The starting design is a 78-residue minibinder that lays an N-terminal loop and two helices against a flavin reductase family protein from an unclassified Methylobacterium.

Target: MRATADAGTAPHDLPSVSETAFKTAMRALASTVCVITSRHSGEANGMTATAVSSVAADPPTVLVAVNRDNRSHALIRDGACFALNILCSDQHELALQFATRALQPFATVAFSEGVTGCPLIDGCGTVLECALTSSFDVATHTIFIGRVVASRGSGGSPLLYWDGQFGTVR

Starting binder: NSPFDPVPDFTDGNFTPDELIAANYRMLRQLHDEGKLSTDELIDAMQERAARFLLENPGVEPERVQAMLDEFLRAIRQ

A model of the two together, with the target as the first chain:
Amino acid sequence: MRATADAGTAPHDLPSVSETAFKTAMRALASTVCVITSRHSGEANGMTATAVSSVAADPPTVLVAVNRDNRSHALIRDGACFALNILCSDQHELALQFATRALQPFATVAFSEGVTGCPLIDGCGTVLECALTSSFDVATHTIFIGRVVASRGSGGSPLLYWDGQFGTVR
Amino acid sequence: NSPFDPVPDFTDGNFTPDELIAANYRMLRQLHDEGKLSTDELIDAMQERAARFLLENPGVEPERVQAMLDEFLRAIRQ
Repeated sequence: MRATADAGTAPHDLPSVSETAFKTAMRALASTVCVITSRHSGEANGMTATAVSSVAADPPTVLVAVNRDNRSHALIRDGACFALNILCSDQHELALQFATRALQPFATVAFSEGVTGCPLIDGCGTVLECALTSSFDVATHTIFIGRVVASRGSGGSPLLYWDGQFGTVR
Repeated sequence: NSPFDPVPDFTDGNFTPDELIAANYRMLRQLHDEGKLSTDELIDAMQERAARFLLENPGVEPERVQAMLDEFLRAIRQ
């Protein structure tokens, strides 16, 4: 790039960093580990996720980013609900269990059914049930916006993921 | 090229089979480093996880999983 072109280049027109550089940089971002659960038409799934955030308190709103090729994507889209199971520090096993493409991920997991119908994983510090209010596609993912309609829990230290390792806050 | 590189994240929603077994080994080693597993318990858990992983992922070459396990075990025993 010429210096003049760089000085006048709008940010949108700049090239992306490489996928490798991006993934390396994201190791610096400590995140709370959640399992997103959903159910539609008798089918349920859970997926481990860190791409979760509060959006607003009024109304109580969260977002989750879900890869469109994950089984959970269609369940959330068509079922119009999902649950956010915020893991405790001793739940490393659940985090890895729901990071798979297993067809029966709940076979060894204690859970109950929420008011939304979503599986609610037992033992989590906090579980939020969400009604889907909107969504939009970004790159390979859909961002689902959910209004929190039920909550339970809690306590315990959160499970964090940072630099490829699980951790917590005292 | 360590079998623990690259370190996966959850942004893509699923680990590849190789990423999943490596994440399992990293987790077990971390628990051992924190004193939550004895060395014998760590070794047994890693061997059990390798066996279960091969059953659940029939497309993965057993030699690859064994090589990763051997590297982990060598590091622990030193």

All structures and binding effects described here are computed, not measured. In the binder's loop, F10 rests against target T48, T50, A99, Y161 and F166, while F15 makes a backbone hydrogen bond with target A99. On helix 1, M27 meets target H92, E93, L96 and F166. On helix 2, R49 forms a salt bridge with target E93.

Each mutant is built from and compared with the incumbent, the best design so far. Residues belong to the binder unless marked as the target's.

## Mutant 1

With D9S, N24Q and R49K, the design ranks worse. Loop residue D9 and helix residue N24 only graze the target in the incumbent, whereas R49 pairs with target E93. Lysine keeps the charge but offers fewer hydrogen-bond donors. The mutant cannot be placed reliably, so the cause stays open.

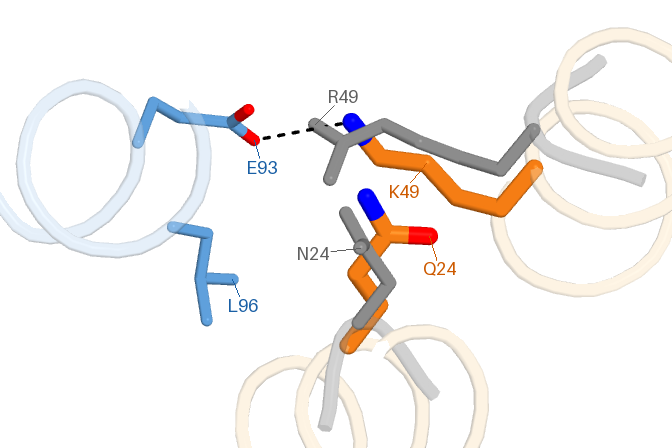
R49K and N24Q near target E93 and L96, with old side chains gray, new ones orange and target residues blue. Each close-up shows one of several predicted models, with close polar atoms joined by dashes; a bond that most other predictions lack is treated as absent in the text.

## Mutant 2

L20E and N24E, both in helix 1, reduce predicted binding. L20 lies against target T100 and N24 near target L96. Carboxylates may suit this largely nonpolar patch poorly, though no dependable model of the complex emerges to confirm it.

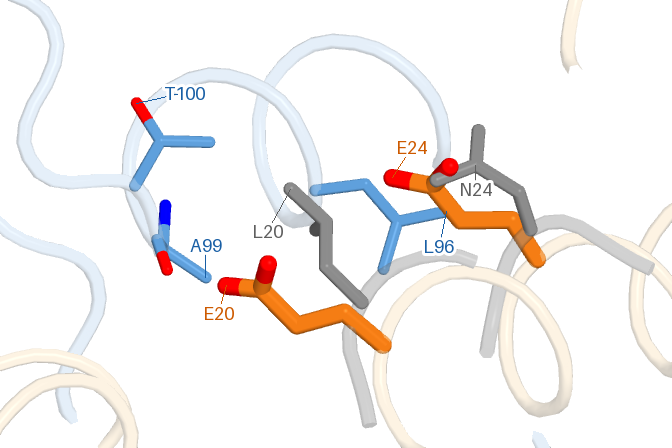
L20E and N24E laid onto the incumbent's pose, beside target L96, A99 and T100.

## Mutant 3

D9S, T11F and L42E together improve the modelled interface. T11 offered only a backbone hydrogen bond to target H141. The binder now repositions, and F11 takes over the pocket F10 occupied, touching target T48, A49, T50, A99, Y161 and F166 and hydrogen bonding to target T50 through its backbone. F10 moves to target F22 and M26, S9 bonds to the backbone of target K23, and E42 on helix 2 stays clear of the interface.

Seating two aromatic rings plausibly explains the gain, although no substitution is tested alone. All three carry forward.

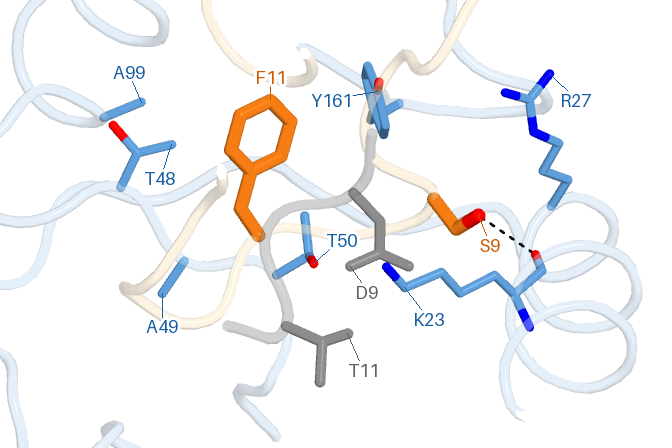
T11F and D9S with target K23, R27, T48, A49, T50, A99 and Y161.

## Mutant 4

The loop substitutions D5E and P8E give what is expected to be a weaker binder. E5 makes no lasting contact. E8 reaches target K23, but the backbone hydrogen bond from P8 to target Y161 is gone, as is the hold of S9 on target K23. Proline's rigidity may help shape this stretch.

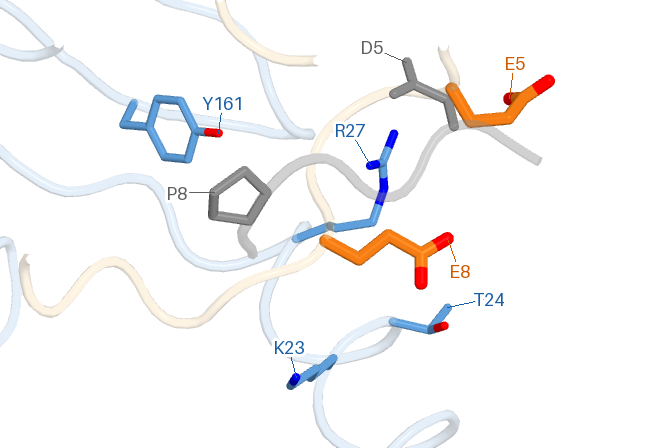
P8E and D5E with target K23, T24, R27 and Y161.

## Mutant 5

Predicted binding falls with F11I and E19Q. Isoleucine keeps the backbone bonds to target T50 but no longer reaches target A49 or A99, suggesting that it underfills the pocket. On helix 1, neutral Q19 gives up the salt bridge to target K23. Either loss could be responsible.

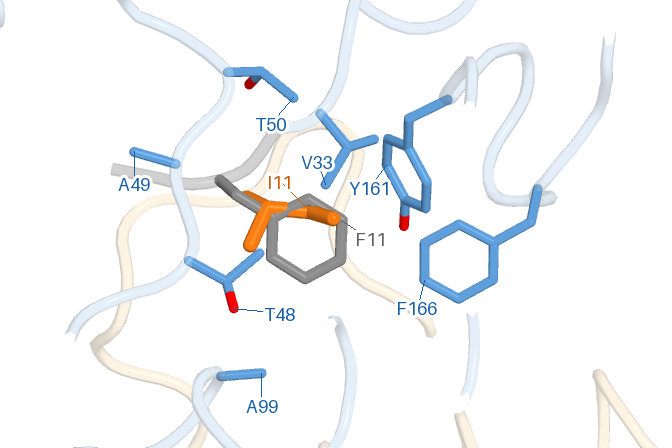
F11I among target V33, T48, A49, T50, A99, Y161 and F166.

## Mutant 6

A mutant carrying P3L and S9F ranks worse. Position 3 stays off the target. F9 touches target M26 but lacks serine's hydrogen bond to target K23, and F10 loses target F22 and M26. The added ring may be competing with its neighbor for the same surface.

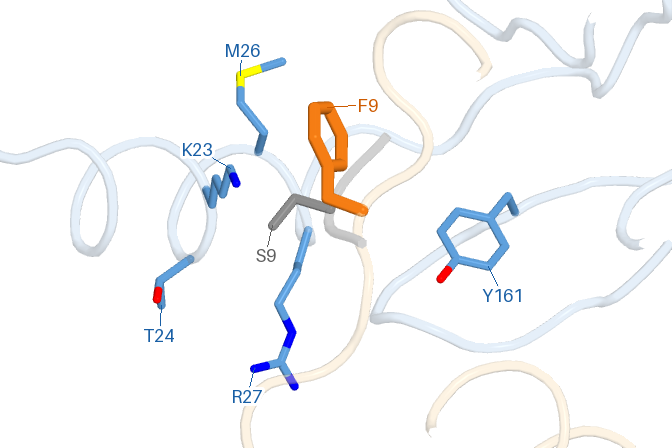
S9F with target K23, T24, M26, R27 and Y161.

## Mutant 7

N24F alone improves predicted binding. Asparagine touched target L96, while phenylalanine spans both target L96 and T100. F11 and A23 also come into contact with that leucine. The ring probably buries this patch better than a polar side chain, consistent with the poorer mutants containing glutamine or glutamate here. F24 joins the incumbent.

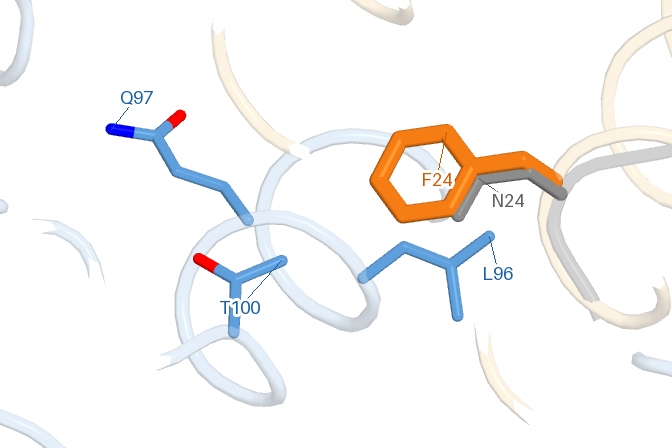
N24F beside target L96, Q97 and T100.

## Mutant 8

After Q30N in helix 1, the modelled interface deteriorates. Q30 leans on target F166 and hydrogen bonds to its backbone, and N30 does neither. Asparagine has the same amide on a chain one carbon shorter, so reach appears to matter.

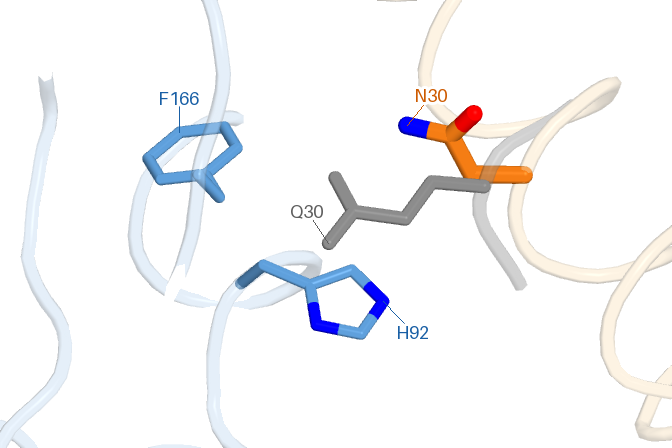
Q30N near target H92 and F166.

## Mutant 9

F11Q with D12E ranks far worse. Q11 leaves the pocket and keeps only a backbone bond to target H141. Residue 12 trades its contact with target H141 for a backbone bond to target N67. The binder slips toward its starting arrangement, with F10 back at target T48 and A99, suggesting that this loop placement needs a hydrophobic residue 11.

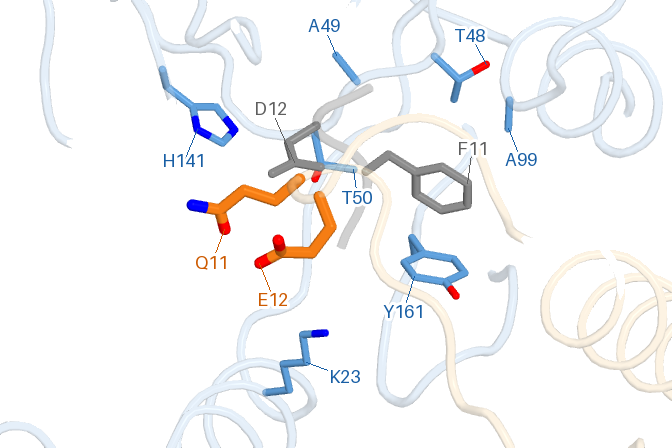
F11Q and D12E with target K23, T48, A49, T50, A99, H141 and Y161.

## Mutant 10

E19R and R26Y, on helix 1, sharply reduce predicted binding. The first reverses a charge that paired with target K23. The second removes a positive charge near target R27, but also the arginine that bonds to the backbone of target D163 and G164. These are possible causes only, since the mutant's placement is too uncertain to interpret.

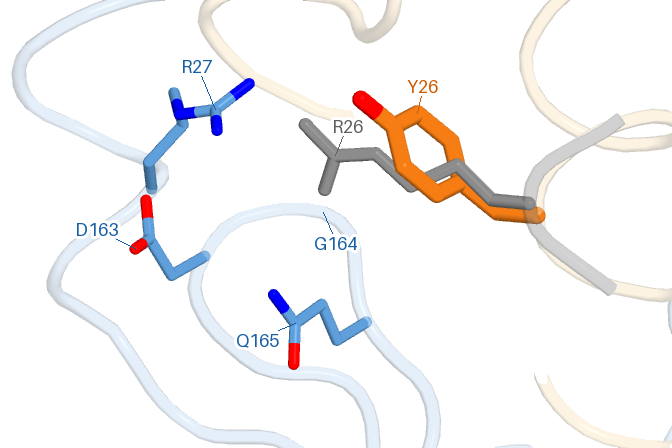
R26Y laid onto the incumbent's pose, near target R27, D163, G164 and Q165.

## Mutant 11

Combining Q30Y and N57Q yields a stronger predicted binder. Y30 gives up glutamine's hydrogen bond but spreads across target H92, F166 and G167, fitting the idea that this position rewards reach. In the loop after helix 2, residue 57 exchanges contacts with target T100 and R101 for a hydrogen bond to target Q104. The credit cannot be divided, and both substitutions are kept.

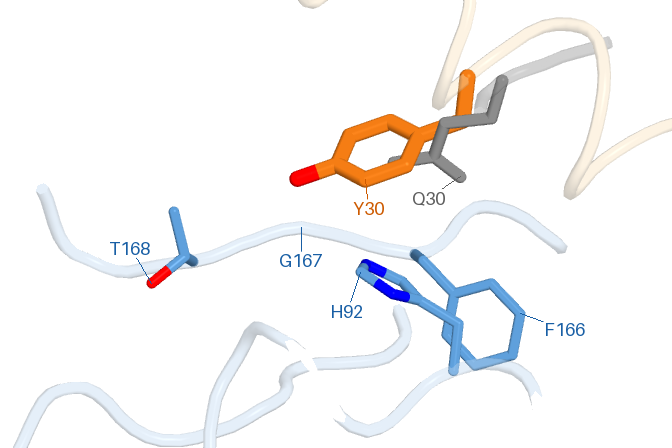
Q30Y with target H92, F166, G167 and T168.

## Mutant 12

The interface is predicted to deteriorate with F15Q, M27L and F53Y. Q15 nearly loses touch with target A99, and L27, shorter than methionine, misses target F166. On helix 2, Y53 gains a hydrogen bond to target E93 but lets go of target Q104. The new bond apparently does not offset the losses.

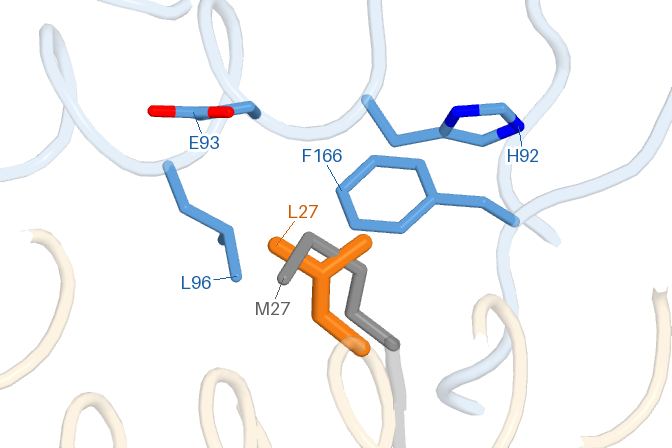
M27L with target H92, E93, L96 and F166.

## Mutant 13

With P6Q, F10V and F15I, the design is expected to be a much weaker binder. Residue 6 remains outside the interface. V10 only brushes the target where phenylalanine covered target F22 and M26, and I15 touches target A99 without the backbone bond. Both small branched side chains may be poor stand-ins for a ring.

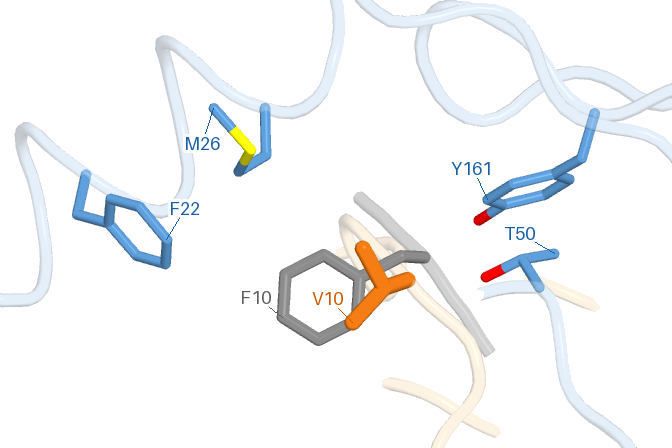
F10V with target F22, M26, T50 and Y161.

## Mutant 14

P8M, Q57E and P58F lower predicted binding greatly. As in mutant 4, replacing P8 is accompanied by loss of the backbone bond to target Y161. E57 and F58 both turn to target Q97, abandoning target Q104 and A102 respectively. Removing two prolines may loosen both loops.

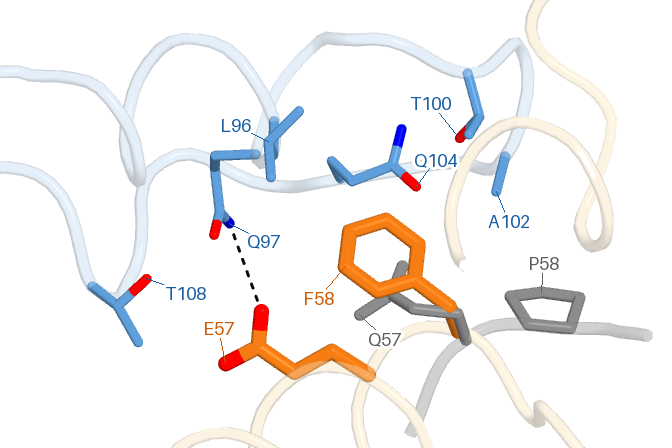
P58F and Q57E, with the incumbent laid onto the new pose, near target L96, Q97, T100, A102, Q104 and T108.

## Mutant 15

The single substitution F15L ranks worse. Leucine preserves both the contact and the backbone bond with target A99, so the local interactions do not explain the result. Elsewhere, F11 loses target V33 and L20 loses target L96, hinting that the ring supports neighboring residues.

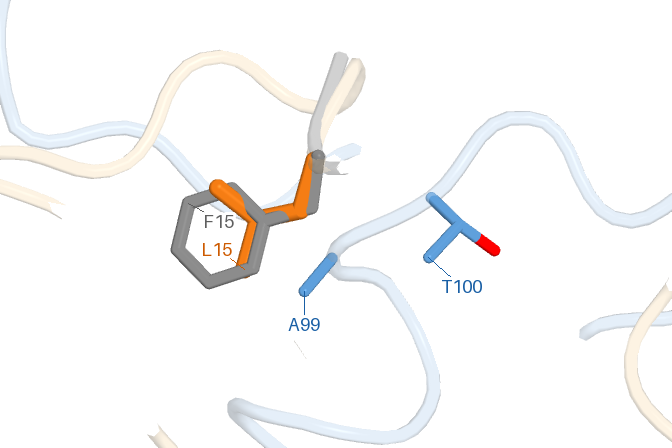
F15L beside target A99 and T100.

## Mutant 16

A23G in helix 1 reduces predicted binding by a large margin. Alanine's methyl group sits against target L96, which glycine scarcely reaches, and F11 loses that leucine too. Glycine may both leave a gap and destabilize the helix.

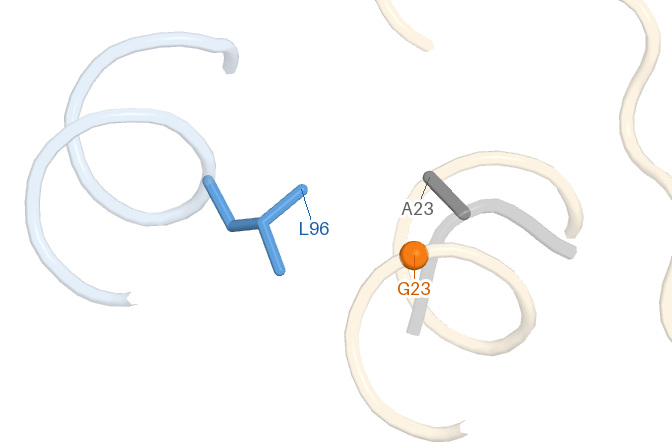
A23G beside target L96.

## What the target favors

The best design is mutant 11, carrying D9S, T11F, N24F, Q30Y, L42E and N57Q. It ranks far better than the start, and its interface is modelled with confidence.

Final binder: NSPFDPVPSFFDGNFTPDELIAAFYRMLRYLHDEGKLSTDEEIDAMQERAARFLLEQPGVEPERVQAMLDEFLRAIRQ

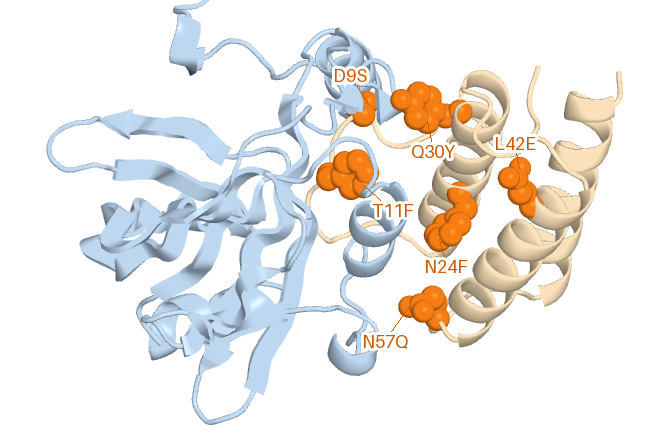
The final complex, with the target pale blue, the binder pale orange and side chains that differ from the start as orange spheres.

The predictions favor a loop anchored by phenylalanines: F11 in the pocket around target T50, Y161 and F166, F10 on target F22 and M26, and F15 at target A99. The better designs also keep rigid P8 and a small hydrogen-bonding side chain at 9.

On helix 1, they favor nonpolar cover for target L96 from L20, A23, F24 and M27, and a long or aromatic side chain at 30 to reach target F166. The polar partners E19, R26, R49 and Q57 seem worth retaining, though none is tested alone.

The changes to avoid, by these predictions, are shrinking the loop's aromatic anchors, shortening residue 30 and putting glycine at 23. With less certainty, they also argue against replacing the interface prolines or placing acidic side chains beside target L96 and T100.